Sequence edits to a minibinder against a bacterial DUF2922 domain-containing protein

The target was a bacterial DUF2922 domain-containing protein, possibly a single domain of it.

Target sequence: MKTLKMTFTTEAGKSFALSLNYADPTLLGEGGAARVKSAADLILAQQPFDVTLVSCDSAVLIDRSESAIDIAAAGV

Starting binder sequence: SSKKLFNFKKLIEKVDENPESALEELKENPQILAAVAAIVQLAGGPEEGEESEATIEFDDDEIVLKAKEIKKLAKLLKKALK

In silico complex, binder last:
């Protein structure tokens, strides 16, 4: 599971977080940073929320994985 | 105040209950339309059987967009742009 978390700062100095679970895994590849920046810039340019966003301070892709250990097979 | 954030939350609730009203609200709020388009383009494919979910957190508020809602909004976006 890859979660994209974009953190913005509001004009009041408060934190505004937008998280997307199961984000496109190709965002880690070539051009992915540009896609994320374009989305952040669009949000900043259009101001779609009632709070004024002044900057996108971070965008992180959180990679969460689980590796199963087959303990049932080991007991043979 | 939180008028646009409130409108965005109400829009998400309307998508399941009254899609035609949601479409009209999108046509009247091009800034919200732009935010939806930005979120939709970052969502992963459904091929793994998992659904994308977007969450907005601000001032103890949380708005959640599930993949079904993102897909419905994408369809409404197409209609609004006609």
């Amino acid at each position: 599971m890859k979660t994209l978390k974009m953190t913005f700062t509001t004009e009041a100095g408060k934190s505004f977080a937008l998280s997307l679970n199961y984000a496109d895994p190709t965002l880690l590849g070539e051009g992915g940073a540009a896609r994320v920046k374009s989305a952040a810039d669009l949000i900043l340019a259009q101001q779609p929320f009632d709070v004024t966003l002044v900057s996108c301070d971070s965008a992180v892709l959180i990679d969460r994985s689980e590796s199963a250990i087959d303990i049932a097979a080991a007991g043979v | 105040s939180s008028k646009k954030l409130f409108n965005f939350k109400k829009l998400i609730e309307k998508v399941d209950e009254n899609p035609e009203s949601a479409l009209e609200e999108l046509k009247e709020n091009p800034q919200i339309l732009a935010a939806v388009a930005a979120i939709v383009q970052l969502a992963g494919g459904p091929e793994e059987g998992e659904e994308s979910e977007a969450t907005i957190e601000f001032d103890d508020d949380e708005i959640v967009l599930k993949a079904k809602e993102i897909k419905k909004l994408a369809k409404l976006l197409k209609k609004a742009l006609k």

All structures and binding outcomes here are computer predictions, not measurements.

Design 1 put glutamine in place of the binder's Ile39, a helix residue that grazed target Leu18 and Leu20, and threonine in place of Glu50, which hydrogen-bonded to and lay against target Tyr22. These edits yielded a much looser predicted binder than the starting sequence, which remained the working design. No reliable pose emerged. A polar amide beside leucines may have been costly, as may the loss of the glutamate.

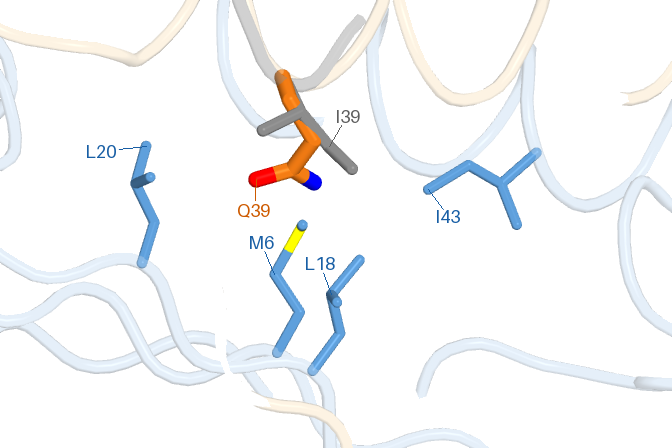
Glutamine in place of Ile39 near target Met6, Leu18, Leu20 and Ile43, with the old side chain gray, the new orange and the target blue. In every panel, a dashed line is a polar contact in that particular model; only those that persist from model to model count as bonds in the text.

Design 2 had tyrosine in place of Gln41, leucine in place of Gly44, arginine in place of Glu50 and methionine in place of Thr55. Gln41 had made a backbone hydrogen bond to target Arg35, Gly44 and Glu50 had bonded to target Tyr22, and Thr55 had paired with target Ser19. Predicted binding went down, and the edits were dropped. With no dependable pose, the cause was unclear.

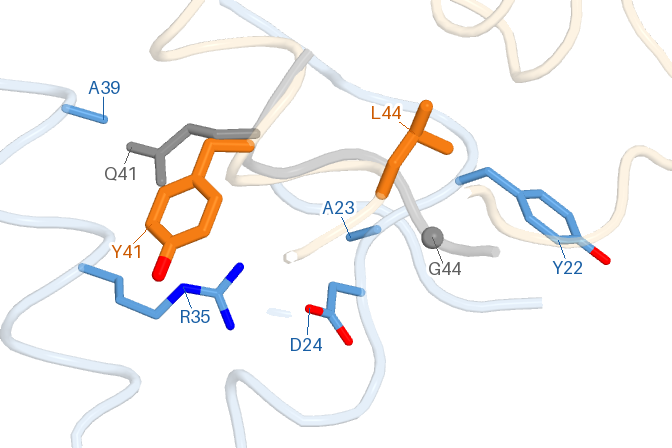
Tyrosine and leucine in place of Gln41 and Gly44, with target Tyr22, Ala23, Asp24, Arg35 and Ala39.

Design 3 placed methionine at Leu5, phenylalanine at Leu42, serine at Glu53 and, again, arginine at Glu50. The binder's Leu5 had brushed target Phe49 and Asp50, Glu53 had paired with target Asn21, and Leu42 had nestled among target Leu4, Leu27, Arg35, Val36 and Ala39. The variant was a worse predicted binder and was discarded. Its pose was uncertain, but a rigid ring may have fitted the leucine's pocket poorly.

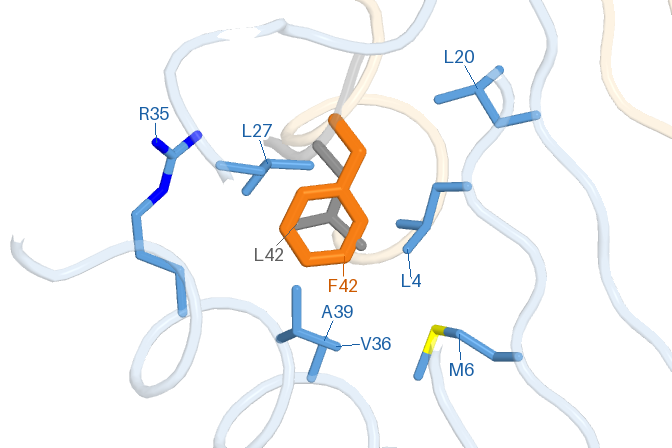
Phenylalanine in place of Leu42, with target Leu4, Leu20, Leu27, Val36 and their neighbors.

Design 4 had lysine in place of Glu51, which scarcely reached target Tyr22, and isoleucine in place of the strand residue Thr55. It was predicted to bind much better and became the working design. Lys51 rested on Tyr22, Ile55 kept the backbone pairing with target Ser19, and the binder's Gln31 gained hydrogen bonds to the backbone of target Gln46 and Gln47. Lysine's long chain suits an aromatic face and isoleucine favors strands, so either could have helped.

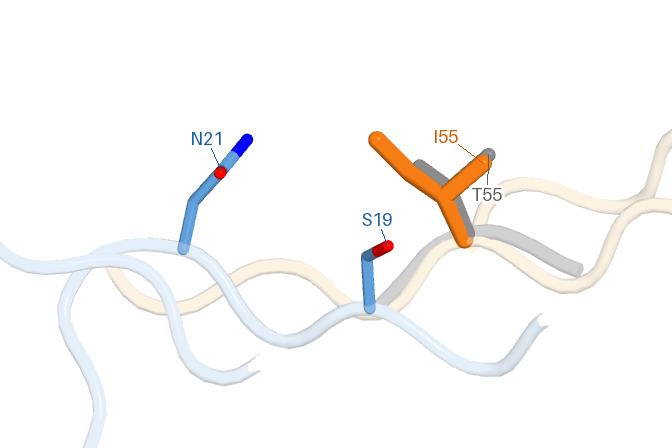
Isoleucine in place of Thr55, with target Ser19 and Asn21.

Design 5 put alanine in place of Phe6, which grazed target Asp50, and arginine in place of Asn7, which hydrogen-bonded to it. Predicted binding was about equal to that of the working design, which was kept. Arg7 formed a salt bridge with Asp50 while Ala6 lost contact, so opposing effects may have cancelled.

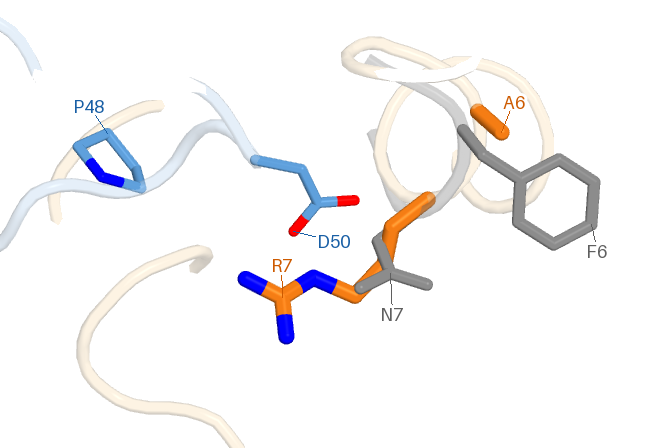
Arginine and alanine in place of Asn7 and Phe6, with target Pro48 and Asp50.

Design 6 had methionine in place of Ala35, which sat on target Pro48 and Phe49, and tyrosine in place of Ala43, which skimmed target Leu20 and Asp24. It also had valine in place of Lys51, against target Tyr22, and threonine back in place of Ile55. Predicted binding fell sharply, and nothing was retained. The binder shifted, Met35 lay on target Gln46 and Pro48, Tyr43 met Tyr22, and position 55 lost its strand pairing. Added bulk or the undoing of the earlier edits could have been responsible.

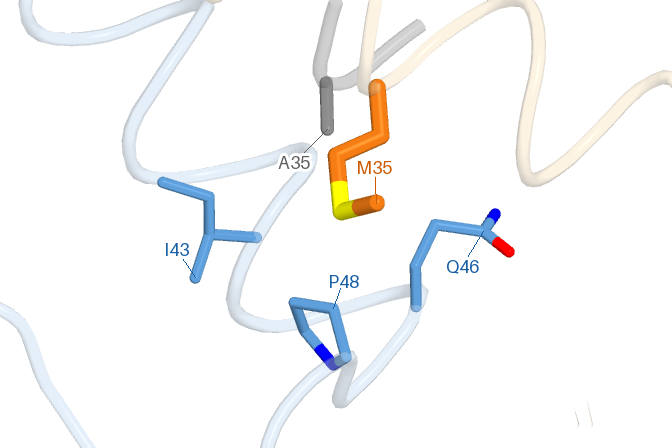
Methionine in place of Ala35, with target Ile43, Gln46 and Pro48 and the old binder laid onto the new pose.

Design 7 put methionine in place of Gln41, which contacted target Arg35 and Ala39, and glycine in place of Asp60, a loop residue without lasting target contact. It was a worse predicted binder than the working design and was set aside. Met41 kept the same contacts and Gly60 added none, leaving the decline unexplained.

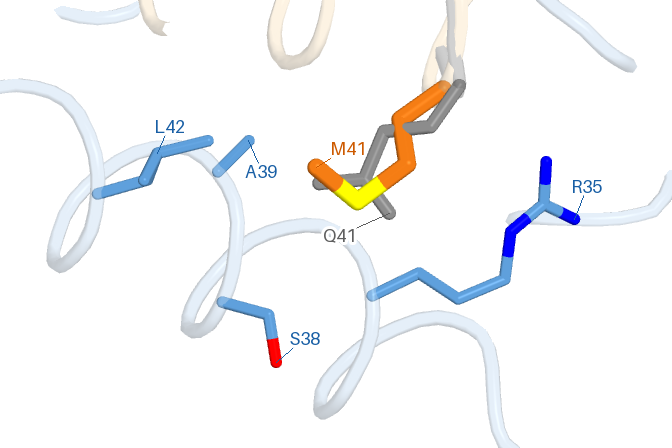
Methionine in place of Gln41, with target Arg35, Ser38, Ala39 and Leu42.

Design 8 had tyrosine in place of Ala34, which lay against target Leu42 and Gln46, and methionine in place of Ala37, just within reach of target Leu42. It was predicted to bind much worse and was not kept. Tyr34 touched the same partners and Met37 no steady one, but the pose moved and the binder's Gln31 lost its hydrogen bonds. The facing helices probably left little room for larger side chains.

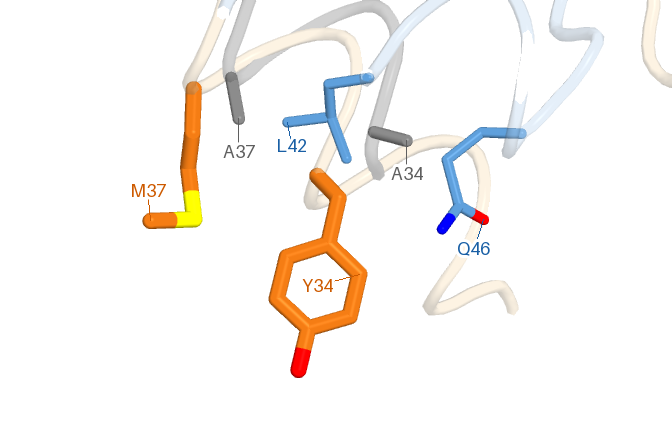
Tyrosine and methionine in place of Ala34 and Ala37, with target Leu42 and Gln46.

Design 9 put glutamine in place of Glu48, which leaned on target Pro25, and aspartate in place of Glu57, paired through its backbone with target Ala17. The edits yielded a far looser predicted binder and were dropped. In a shifted pose, Gln48 met target Tyr22 and Asp57 lost contact. Aspartate is a poor strand former and may have loosened the pairing.

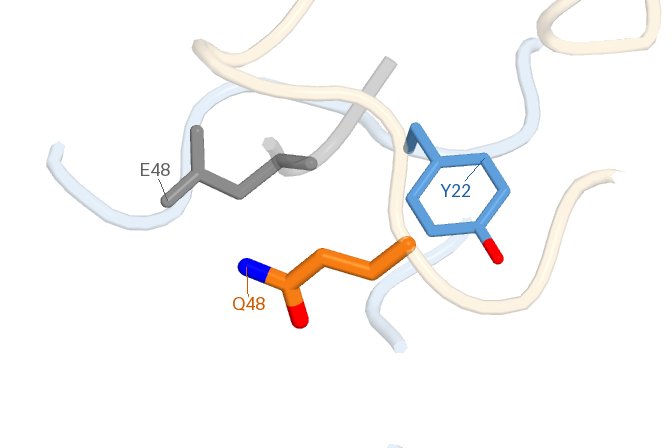
Glutamine in place of Glu48, with target Tyr22 and the old binder laid onto the new pose.

Design 10 had proline in place of Lys4, which touched target Val51, and glutamine in place of Lys82, away from the interface. It also revisited arginine in place of Asn7, beside target Asp50, and methionine in place of Gln41, beside target Arg35 and Ala39. Predicted binding went up, and this became the working design. Pro4 gained a backbone bond to Asp50, Arg7 formed its salt bridge, and Met41 also reached target Ser38. Proline may have steadied the loop, but no edit was isolated, and Arg7 and Met41 had brought no net gain in their earlier combinations.

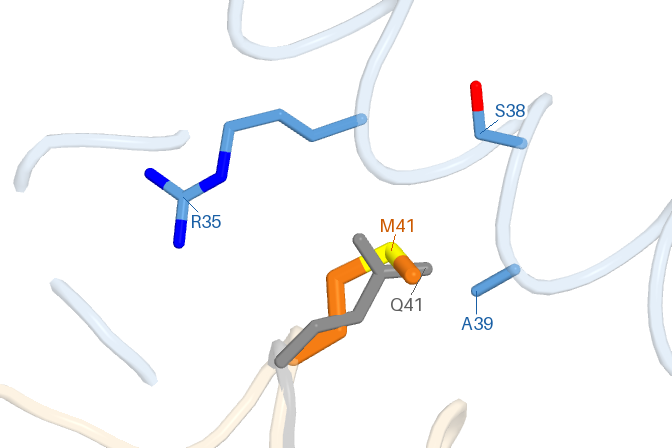
Methionine in place of Gln41, with target Arg35, Ser38 and Ala39.

Design 11 put serine in place of both Lys3, which brushed target Asp50, and Gly49, a helix residue with no persistent target contact. It was a much worse predicted binder and was discarded. Neither serine gained a partner, yet the binder moved, parting Pro4 from Asp50 and Glu48 from target Pro25. The contacts did not reveal why, though losing glycine may have altered the local backbone.

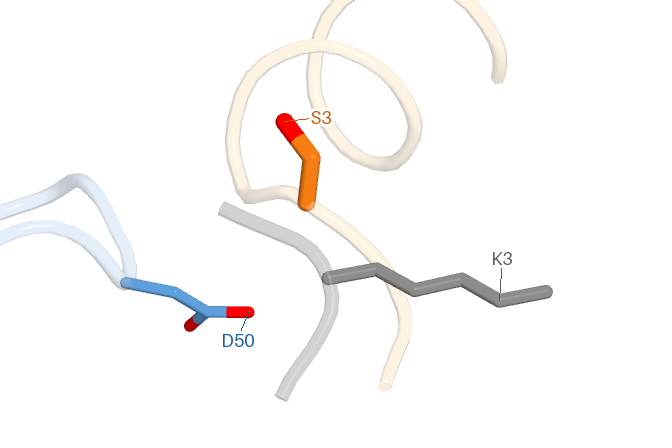
Serine in place of Lys3, with target Asp50.

Design 12 had phenylalanine in place of Pro30, marginally touching target Gln46, and tyrosine in place of the binder's pocket-filling Leu42. It was predicted to bind much worse and was not pursued. Phe30 found no steady partner. Tyr42 retained target Ala39 but lost target Leu4, Leu27 and Val36 and the backbone bond to target Asp24. As with phenylalanine in design 3, the pocket seemed ill suited to a ring.

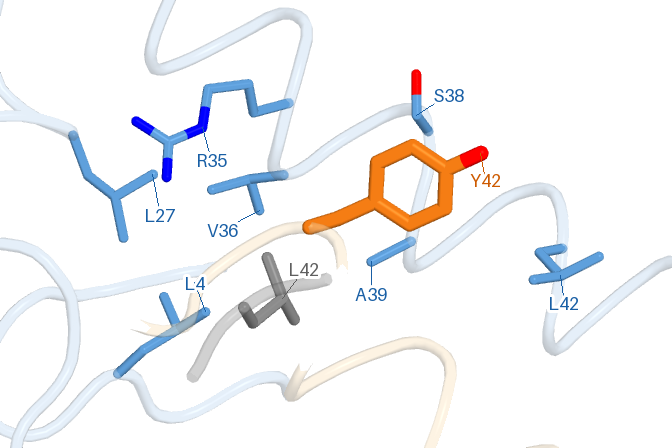
Tyrosine in place of Leu42, with target Leu4, Leu27, Val36, Ala39 and their neighbors.

Design 13 put leucine in place of Ile32, which grazed target Pro48, and glycine in place of Ala35, which sat on target Pro48 and Phe49. The edits yielded a tighter predicted binder, the new working design. Both new residues only skimmed Pro48. However, the binder's Leu5 gained a backbone bond to Phe49, and Phe6 and Arg7 gained backbone bonds to target Asp50, while Pro4 lost its own. Less bulk at position 35 may have let this segment settle, consistent with the decline when methionine was there.

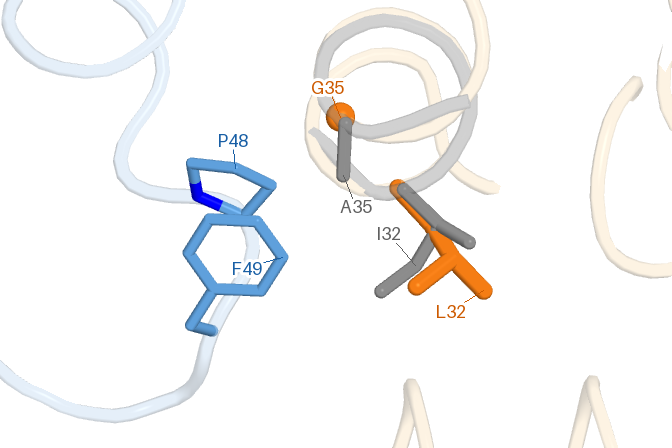
Glycine and leucine in place of Ala35 and Ile32, with target Pro48 and Phe49.

Design 14 had phenylalanine in place of both Met41, which contacted target Arg35, Ser38 and Ala39, and Glu53, which bonded to target Asn21 through backbone and side chain. Predicted binding went down, and the working design stood. Phe41 touched only Arg35, and Phe53 kept the strand pairing but lost the side-chain hydrogen bond. Either loss could have mattered.

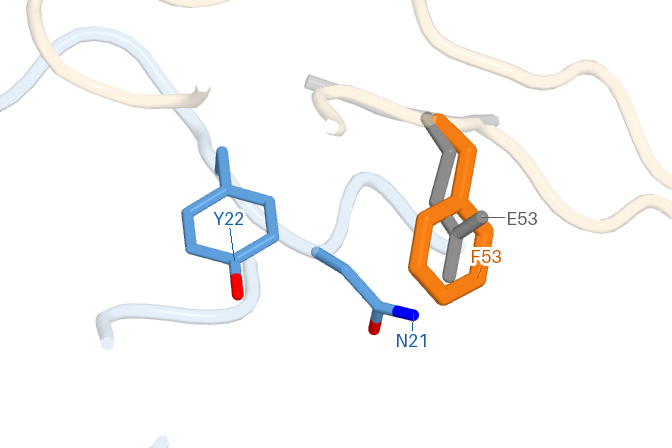
Phenylalanine in place of Glu53, with target Asn21 and Tyr22.

Design 15 repeated serine in place of the non-contacting Gly49 and added alanine in place of Phe58, which lay among target Thr10, Lys14, Phe16 and Val51. It was a far worse predicted binder and was dropped. Ala58 lost those contacts and the pose shifted. Removing the ring probably left a gap, although Ser49 had also accompanied a large decline in design 11.

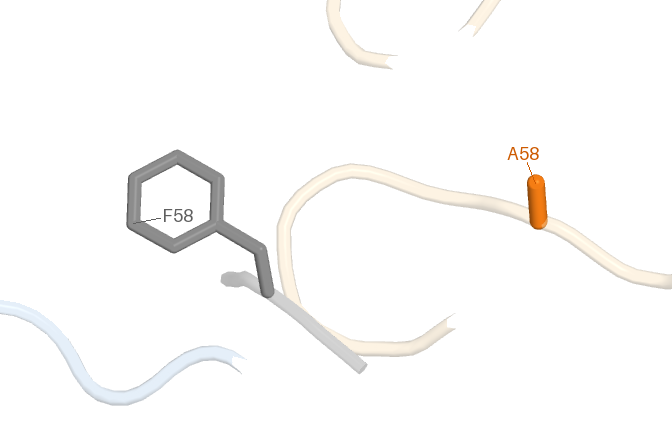
Alanine in place of Phe58, with the old binder laid onto the new pose and no target residue near enough to draw.

Design 16 had alanine in place of Phe6, backbone-bonded to target Asp50, and valine in place of Ile12, which had no stable target contact. It was predicted to bind worse and was not kept. Ala6 preserved its bond, but the binder's Leu5 lost its backbone bond to target Phe49 as Pro4 regained one to Asp50. Smaller side chains may have supported the binder's first helix less well.

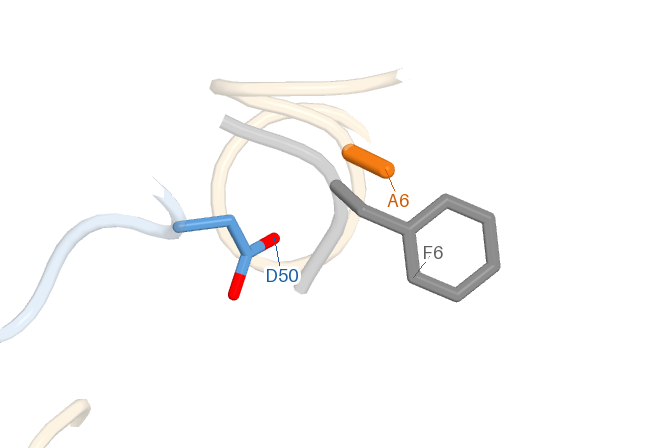
Alanine in place of Phe6, with target Asp50.

The best overall was design 13, with a confidently modelled interface and much better predicted binding than the start. It carried Pro4, Arg7, Leu32, Gly35, Met41, Lys51, Ile55 and Gln82.

Final binder sequence: SSKPLFRFKKLIEKVDENPESALEELKENPQLLAGVAAIVMLAGGPEEGEKSEAIIEFDDDEIVLKAKEIKKLAKLLKKALQ

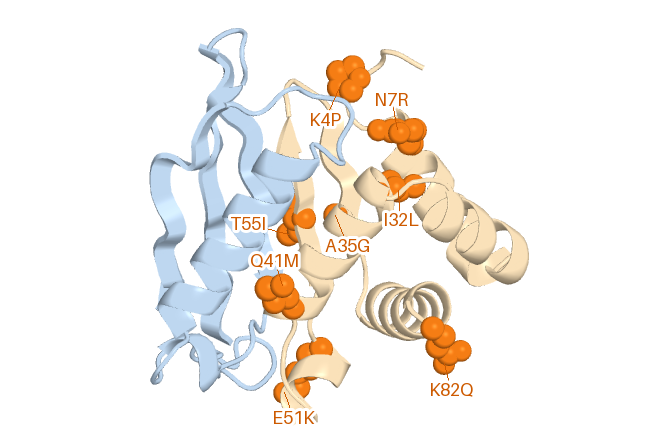
The final complex, with the target pale blue, the binder pale orange and side chains that differ from the start as orange spheres.

The predictions favor a binder whose strand pairs with target Ala17, Ser19 and Asn21, with glutamate at binder positions 53 and 57 and isoleucine at 55. Hydrophobic anchors complete the core: binder Leu42 in the pocket of target Leu4, Leu20, Leu27, Val36 and Ala39, and binder Ile39, Ile56 and Phe58 around target Phe16 and Leu18. At the edges, they favor binder Lys51 on target Tyr22, Met41 against target Ser38 and Ala39, and Pro4 through Phe8 along target Phe49 to Val51, with arginine facing Asp50. Because edits came in groups, these preferences are inferences. The predictions argue against rings at binder position 42, bulk at 34, 35 and 37, a polar residue at 39, serine at 49, aspartate at 57 and removal of the ring at 58.